A tyrosine on an exposed strand sits among the nonpolar side chains of this binding site, with lysines toward one side and acidic residues toward the other. It belongs to the target, a C-CAP/cofactor C-like domain-containing protein from Bilateria. All structures and binding effects described here are computed, not measured.

Target sequence, possibly one domain of the protein: AGLKKVTDDMKTHKNPTLRQGPKPFKAAAPQTAPKPGKPAVQAPAAAAKKPPVFELQDKRWAIEYQEGNKNIEVADTNLKQTVYAFKCNNCVIKVKNKLNSITLDSCKKTAIVFDDVVSSLEFINCQSVQGQVMGKVPTISIDKTDGCLIYLSKDSLDTEIVTAKSSEMNVLVPKDDGDFTEFALPEQFKTTWDGSKFNTVQTDIA

Starting minibinder, 79 residues: GYMTDADKREFRRILRETRPDPTEFFVLFIIFYLRAEDNFDAANAGVSRGERRRRYRAFIREQIRNYAAFQRELDRLNQ

Predicted starting complex, target first:
Amino acid sequence: AGLKKVTDDMKTHKNPTLRQGPKPFKAAAPQTAPKPGKPAVQAPAAAAKKPPVFELQDKRWAIEYQEGNKNIEVADTNLKQTVYAFKCNNCVIKVKNKLNSITLDSCKKTAIVFDDVVSSLEFINCQSVQGQVMGKVPTISIDKTDGCLIYLSKDSLDTEIVTAKSSEMNVLVPKDDGDFTEFALPEQFKTTWDGSKFNTVQTDIA
Amino acid sequence: GYMTDADKREFRRILRETRPDPTEFFVLFIIFYLRAEDNFDAANAGVSRGERRRRYRAFIREQIRNYAAFQRELDRLNQ
């Protein structure tokens, strides 16, 4: 990470008031203008919650403190721009154009769907997150994340998936008929001394 | 299953009415997936972490089957 921490005191286990059916599509994309430093303010119910942010800050699409927003759409991107989602809960984020990279940081029950990225999709400190790539992504990084479900495309089977300090990770590989085959990623290892070196094997959940 | 019959009926109704493209289909599926996951969390709040993990893998497989069934239904509607 390279970002200044925000306090991590807003864990709400669940918010049942967000159990509404699908809502009509809304254009919540960058109508709030790309001007730095002017957040889109929506007052949350609790004083400890920060107002949600969805705006372009220089080359970074900042999507922060979103709660229950299933209609976040990032469009008209270029290859130098990035998406950074922070502390989003129960959200769905669509990215319609090519861009450099996408990061979900400290997100929960949040999904990202996108076409192509030049560099990477990263999940850092997340819980119960999902990602679907419709095109290509060179690297998917999963770090300090519990519950991550990745839907690959036929064009992204060569994607490198790097994991650290994470659990309950599953990758879905597409089949010809619209189905997926599910593969659990390794998360537990045994290391033993054999008299001359250490040997590490996966101790299987795979 | 954790996705209720009522939610499955609602999902199918929306498929008929909107005929979503692949990206919108994923968005729609996630909305219903999250409801099913809430049901899973509620039903398994008291179980051990190991047992919860085993049940969660089964939950994921169930949702993958649901995804495939909804995708096939959308394909039929588009024919």
């Amino acid at each position: 990470a390279g970002l200044k921490k925000v306090t991590d005191d807003m864990k709400t286990h669940k918010n049942p008031t967000l159990r509404q059916g699908p809502k009509p599509f809304k254009a919540a994309a960058p109508q709030t203008a790309p001007k730095p430093g002017k957040p889109a303010v929506q007052a949350p119910a609790a004083a400890a919650k920060k107002p949600p942010v969805f705006e372009l800050q220089d080359k970074r699409w900042a999507i922060e403190y979103q709660e229950g927003n299933k209609n976040i759409e990032v469009a008209d991107t270029n290859l130098k721009q990035t998406v950074y989602a922070f502390k989003c809960n129960n959200c769905v984020i669509k990215v319609k154009n090519k861009l450099n990279s996408i990061t979900l940081d400290s997100c929960k029950k949040t999904a990202i769907v996108f076409d192509d990225v030049v560099s990477s999709l990263e999940f850092i400190n997340c819980q119960s997150v999902q990602g679907q790539v419709m095109g290509k992504v060179p690297t998917i990084s999963i770090d300090k994340t519990d519950g991550c479900l990745i839907y690959l495309s036929k064009d992204s089977l060569d994607t490198e998936i790097v994991t650290a300090k994470s659990s309950e990770m599953n990758v879905l590989v597409p089949k010809d008929d619209g189905d997926f085959t599910e593969f659990a990623l390794p998360e537990q290892f045994k290391t033993t001394w054999d008299g001359s070196k250490f040997n590490t094997v996966q101790t299987d959940i795979a | 299953g954790y996705m209720t019959d009522a939610d499955k009926r609602e999902f199918r109704r929306i498929l008929r009415e909107t005929r979503p493209d692949p990206t919108e289909f994923f968005v729609l599926f996630i909305i219903f997936y999250l409801r099913a996951e809430d049901n899973f969390d509620a039903a398994n709040a008291g179980v051990s972490r190991g047992e919860r993990r085993r049940r969660y893998r089964a939950f994921i497989r169930e949702q993958i089957r649901n995804y495939a069934a909804f995708q096939r239904e959308l394909d039929r509607l588009n024919q």

The binder meets the target with helices 2 and 3, both of which reach that tyrosine, Tyr151. Each variant is made from and compared with the parent, the best design so far.

What does Y67R do on helix 3, where the binder's Tyr67 rests against target Tyr151 and Phe180?

Result: It is predicted to destabilize the complex. Arginine keeps both partners, but the binder shifts and helix 2 loses contacts with target Lys94, Ala111 and Val113, which may explain the cost.

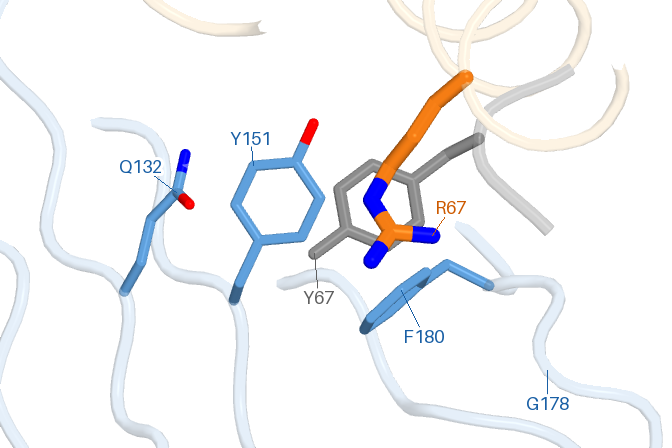
Y67R, with the old side chain in gray, the new in orange, and target Gln132, Tyr151, Gly178 and Phe180 in blue. The close-ups each come from a single predicted structure, whose polar contacts are dashed; some don't hold up in repeat predictions, and the text doesn't count them.

How does I31V + R35T + A42W fare on helix 2, where Ile31 touches target Lys70 and the other two have no steady partner?

Result: Strong destabilization is predicted, and the binder cannot be placed reliably. The blame cannot be assigned to any one mutation.

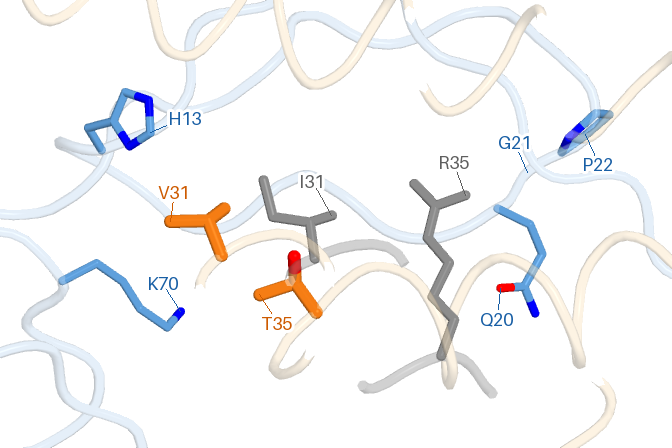
I31V and R35T, with target His13, Gln20, Pro22 and Lys70.

What about L34M, which replaces a helix 2 leucine lying against target Lys109?

Result: Predicted stability is about the same, so the parent stays. Methionine reaches target Val92, Thr110 and Ala111 instead. As the binder shifts, gains on helix 3 seem to offset losses early in helix 2.

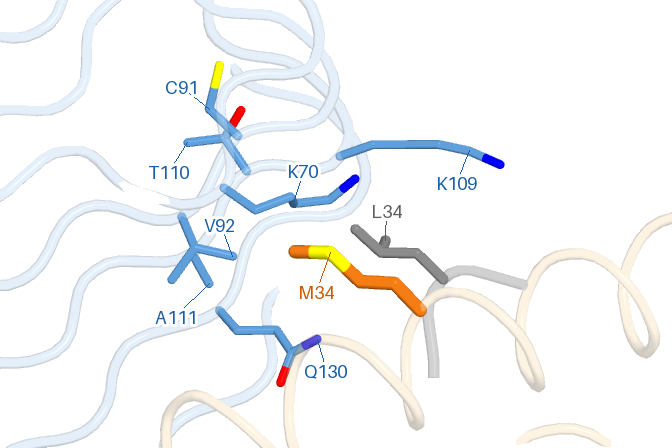
L34M, with target Val92, Lys109, Thr110 and Ala111.

The binder's Ile30 nestles against target Val92, Ala111 and Gln130, while Phe32, also on helix 2, makes no lasting contact. What follows from I30D + F32Y?

Result: The pair is predicted to destabilize the complex greatly, leaving no dependable binding arrangement. Burying a charged aspartate on a largely nonpolar patch is the likely cause, though it is not tested alone.

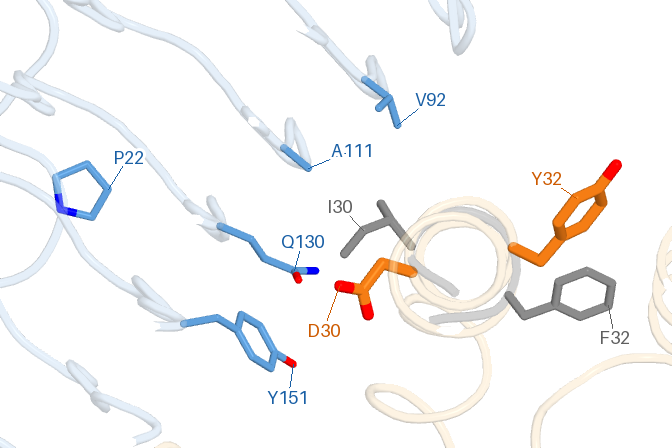
I30D and F32Y, with target Val92, Ala111, Gln130 and Tyr151.

On helix 2, Phe29 only grazes target Tyr151. What does F29I do?

Result: It is predicted to destabilize the complex severely. Isoleucine grazes the same ring, so direct contact does not explain this. Binder Thr23 loses target Lys94 and Val113, and binder Phe26 loses target Ala111, suggesting that Phe29 helps position the helix.

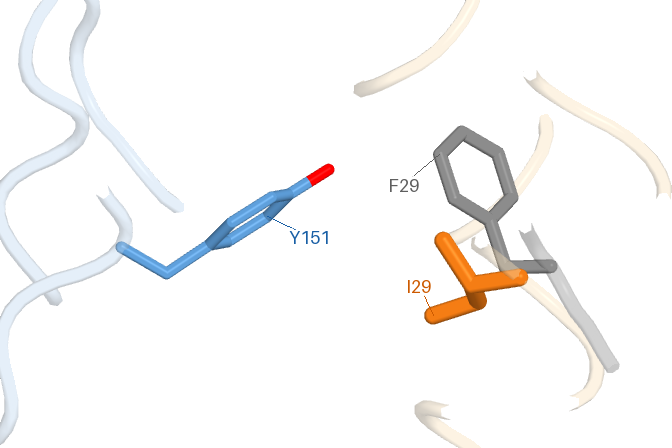
F29I beside target Tyr151.

Helix 2 lays Phe26 against target Ala111, Val113, Gln132 and Tyr151, Tyr33 against target Gln130 and Leu149, and Leu34 against target Lys109. How does F26E + Y33H + L34M compare?

Result: The modelled complex is far less stable. Glu26 hydrogen-bonds to target Gln132 and touches Met134 and Phe180, but His33 has no steady partner and Met34 meets only target Val92. Binder Ile30 also slips off target Val92 and Gln130. Lost packing and a charge beside nonpolar groups may both contribute.

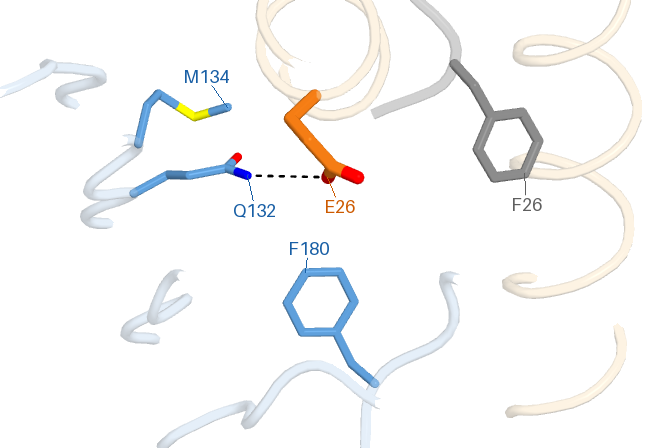
F26E, with the old binder laid onto the new pose, near target Gln132, Met134 and Phe180.

What happens with L34M + I64M + Y67R? In the parent, Leu34 touches target Lys109, while on helix 3 Ile64 touches target Leu172 and Glu182, and Tyr67 target Tyr151 and Phe180.

Result: The combination is predicted to stabilize the complex and becomes the parent. Met34 covers target Val92, Thr110 and Ala111, and Met64 fits against target Tyr151, Leu172 and Phe180. Arg67 keeps target Phe180 and hydrogen-bonds to the backbone of Gly178. Since neither L34M nor Y67R helps alone, the flexible Met64 probably matters, by itself or by letting the others settle.

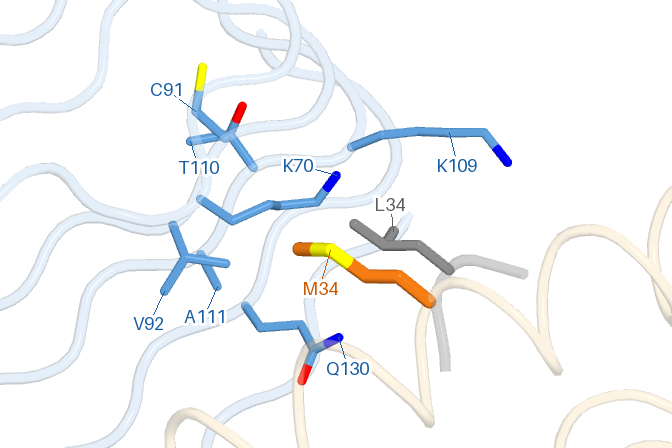
L34M, with target Lys70, Val92, Lys109, Thr110 and Ala111.

With the binder's Met34 now on target Val92, Thr110 and Ala111, what does M34W change?

Result: Computed stability hardly moves, and methionine stays. Tryptophan keeps those partners and adds target Lys109, which loses its salt bridge to binder Asp41. The position appears to accept nonpolar side chains of several sizes.

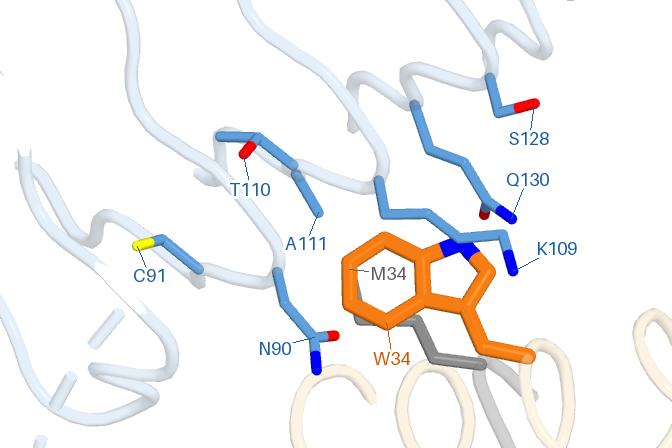
M34W, with target Asn90, Lys109, Thr110 and Ala111.

Asn39 on helix 2 has no steady partner, and Tyr56 on helix 3 leans on target Glu168. What is the effect of N39W + Y56K?

Result: It is predicted to stabilize the complex, and both mutations are carried forward. Lys56 adds a salt bridge to target Glu168, while Trp39 makes no lasting contact. Charge pairing is the likelier reason, although an indirect effect of the tryptophan cannot be excluded.

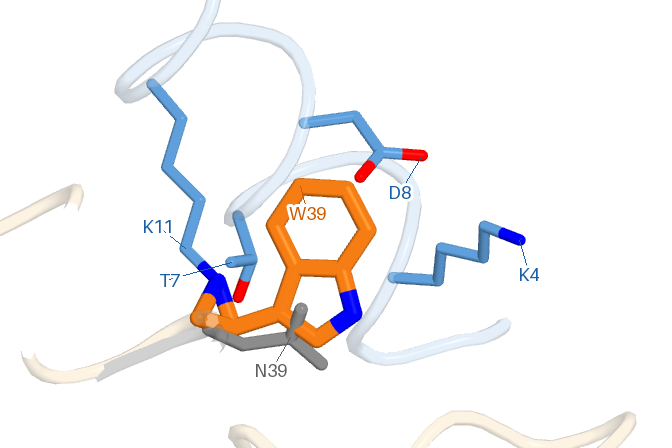
N39W, with the old binder laid onto the new pose, and target Lys4, Thr7, Asp8 and Lys11.

What does A43E do at a helix 2 position with no regular contact with the target?

Result: Predicted stability is essentially unchanged, and the mutation is not kept. The binder shifts, but the glutamate finds no partner either and presumably faces solvent.

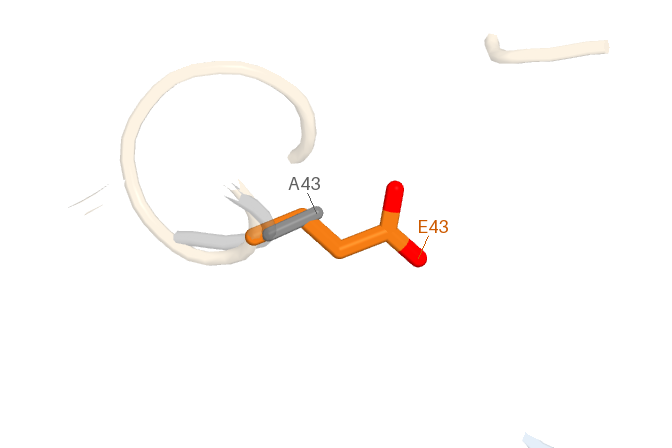
A43E, with the old binder laid onto the new pose and no target residue close enough to draw.

Phe26 on helix 2 now lies against target Gln132, Met134, Tyr151 and Phe180. How does F26A fare?

Result: It is predicted to stabilize the complex and joins the parent. Alanine only brushes target Val113, Gln132 and Met134, but the binder resettles, bringing Val27 to target Lys94, Ile30 to target Tyr151 and Met34 to target Lys70. Removing the ring may let the helix seat better, even though Met34 leaves target Thr110 and Ala111 and binder Arg67 loses its backbone hydrogen bond.

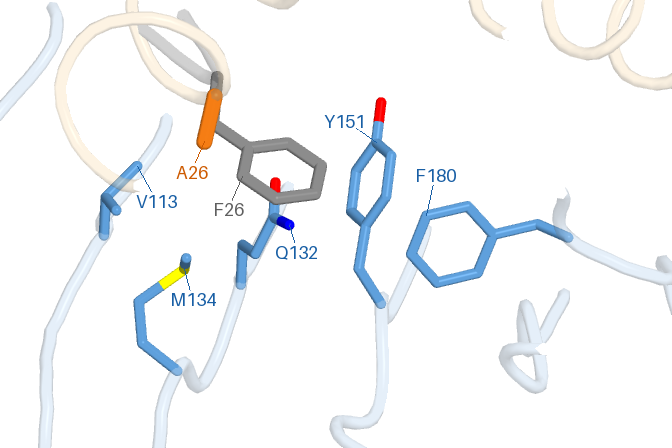
F26A, with target Val113, Gln132, Met134, Tyr151 and Phe180.

Asp41 on helix 2 forms a salt bridge with target Lys109. What comes of D41I?

Result: The modelled complex is about as stable as before, and the parent stands. Isoleucine merely skims target Ser128. The lost bridge may be dispensable because binder Asp38 pairs with the same lysine.

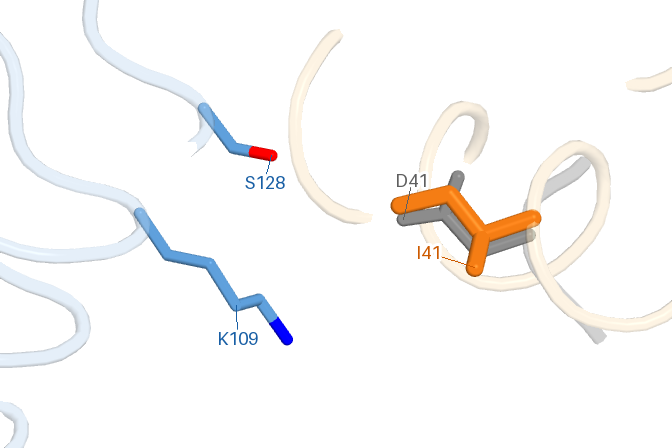
D41I, with target Lys109 and Ser128.

What about E24D + R35I + R53Y? On helix 2, Glu24 grazes target Lys94 and Arg35 lacks a steady partner. On helix 3, Arg53 pairs with target Glu187 and hydrogen-bonds to the backbone of Leu185.

Result: The prediction is roughly neutral, and none is kept. Asp24 forms a salt bridge with target Lys94, Ile35 stays unengaged, and Tyr53 hydrogen-bonds to target Asn170 while touching Glu168 and Ile205. These gains may be cancelled by the salt bridges lost at binder positions 53 and 56.

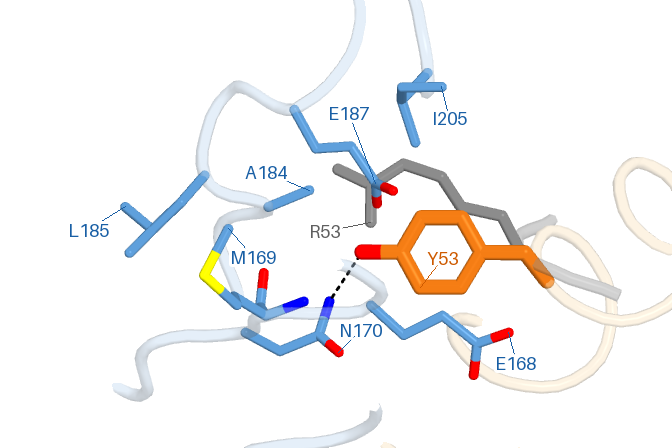
R53Y, with target Glu168, Asn170, Leu185, Glu187 and Ile205.

The binder's Asp38 pairs with target Lys109 and its Lys56 with target Glu168, while its Phe32 has no steady contact. What does F32W + D38G + K56L do?

Result: It is predicted to destabilize the complex sharply, and no trustworthy placement emerges. Removing salt bridges from both helices is a plausible cause, and glycine may also loosen helix 2, but the effects cannot be separated.

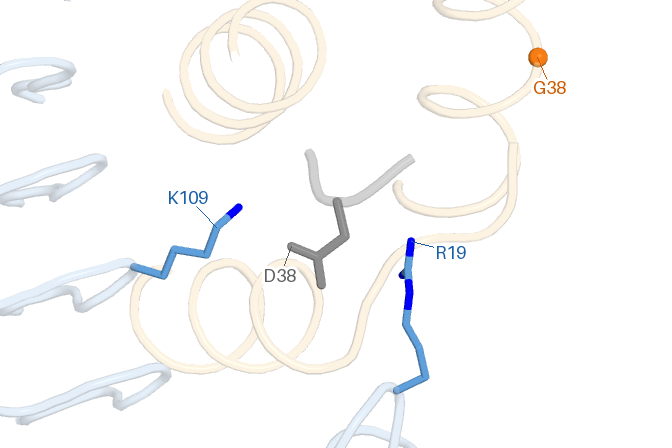
D38G, with the variant laid onto the parent's pose, and target Arg19 and Lys109.

Thr18 on helix 1 skims target Ala27. On helix 3, Arg57 pairs with target Glu182 and touches Ala184, and Ala68 meets target Asp179. How does T18S + R57Q + A68K compare?

Result: Expected stability stays level, so the parent is retained. Ser18 has no lasting contact, Gln57 keeps only target Ala184, and Lys68 forms salt bridges with target Asp177 and Asp179 as binder Arg72 loses its own. Charge pairs seem to be traded without net gain.

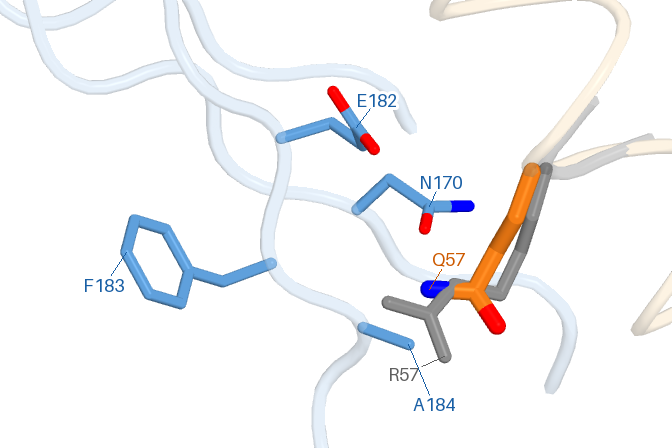
R57Q, with target Asn170, Glu182, Phe183 and Ala184.

Ile60 on helix 3 sits against target Leu149, Asn170 and Glu182. What does I60R bring?

Result: Little change in stability is predicted, and isoleucine stays. Arginine keeps that packing and adds a hydrogen bond to target Asn170 and a salt bridge to Glu182. Contacts lost by binder Val27 and Arg53 may offset these.

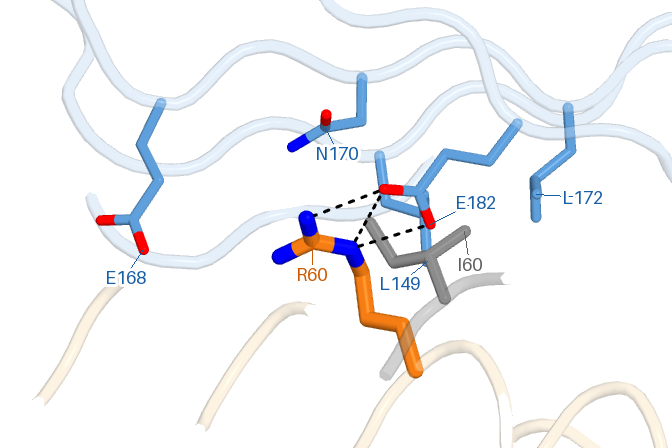
I60R, with target Leu149, Asn170, Leu172 and Glu182.

The best design overall carries F26A + L34M + N39W + Y56K + I64M + Y67R. Its interface is modelled with confidence, and its complex is predicted to be far more stable than that of the starting design.

Its sequence is: GYMTDADKREFRRILRETRPDPTEFAVLFIIFYMRAEDWFDAANAGVSRGERRRRKRAFIREQMRNRAAFQRELDRLNQ

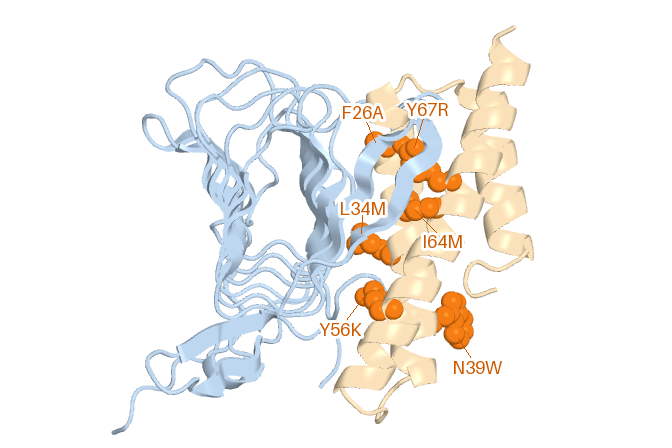
The final complex, with the target in pale blue, the binder in pale orange and side chains that differ from the start as orange spheres.

The predictions favor a nonpolar core flanked by complementary charges. On helix 2, Val27, Ile30 and Met34 cover the target surface around Val92, Ala111 and Val113, and binder Tyr33 lies on target Gln130 and Leu149. Position 34 tolerates several large nonpolar residues, while position 26 does better with alanine than phenylalanine. On helix 3, methionine at 64 suits target Tyr151, Leu172 and Phe180, and arginine at binder position 67 is favored only in the company of Met34 and Met64.

Around that core, the predictions favor an acid at binder position 38 facing target Lys109, and basic residues along helix 3, including Lys56, facing target Glu168, Asp179, Glu182 and Glu187. Rearranging these salt bridges makes little predicted difference. The changes to avoid are isoleucine in place of binder Phe29 and, judging only from combined mutations, acids at 26 or 30, histidine at 33, the set I31V + R35T + A42W, and removing the charges at 38 and 56 together.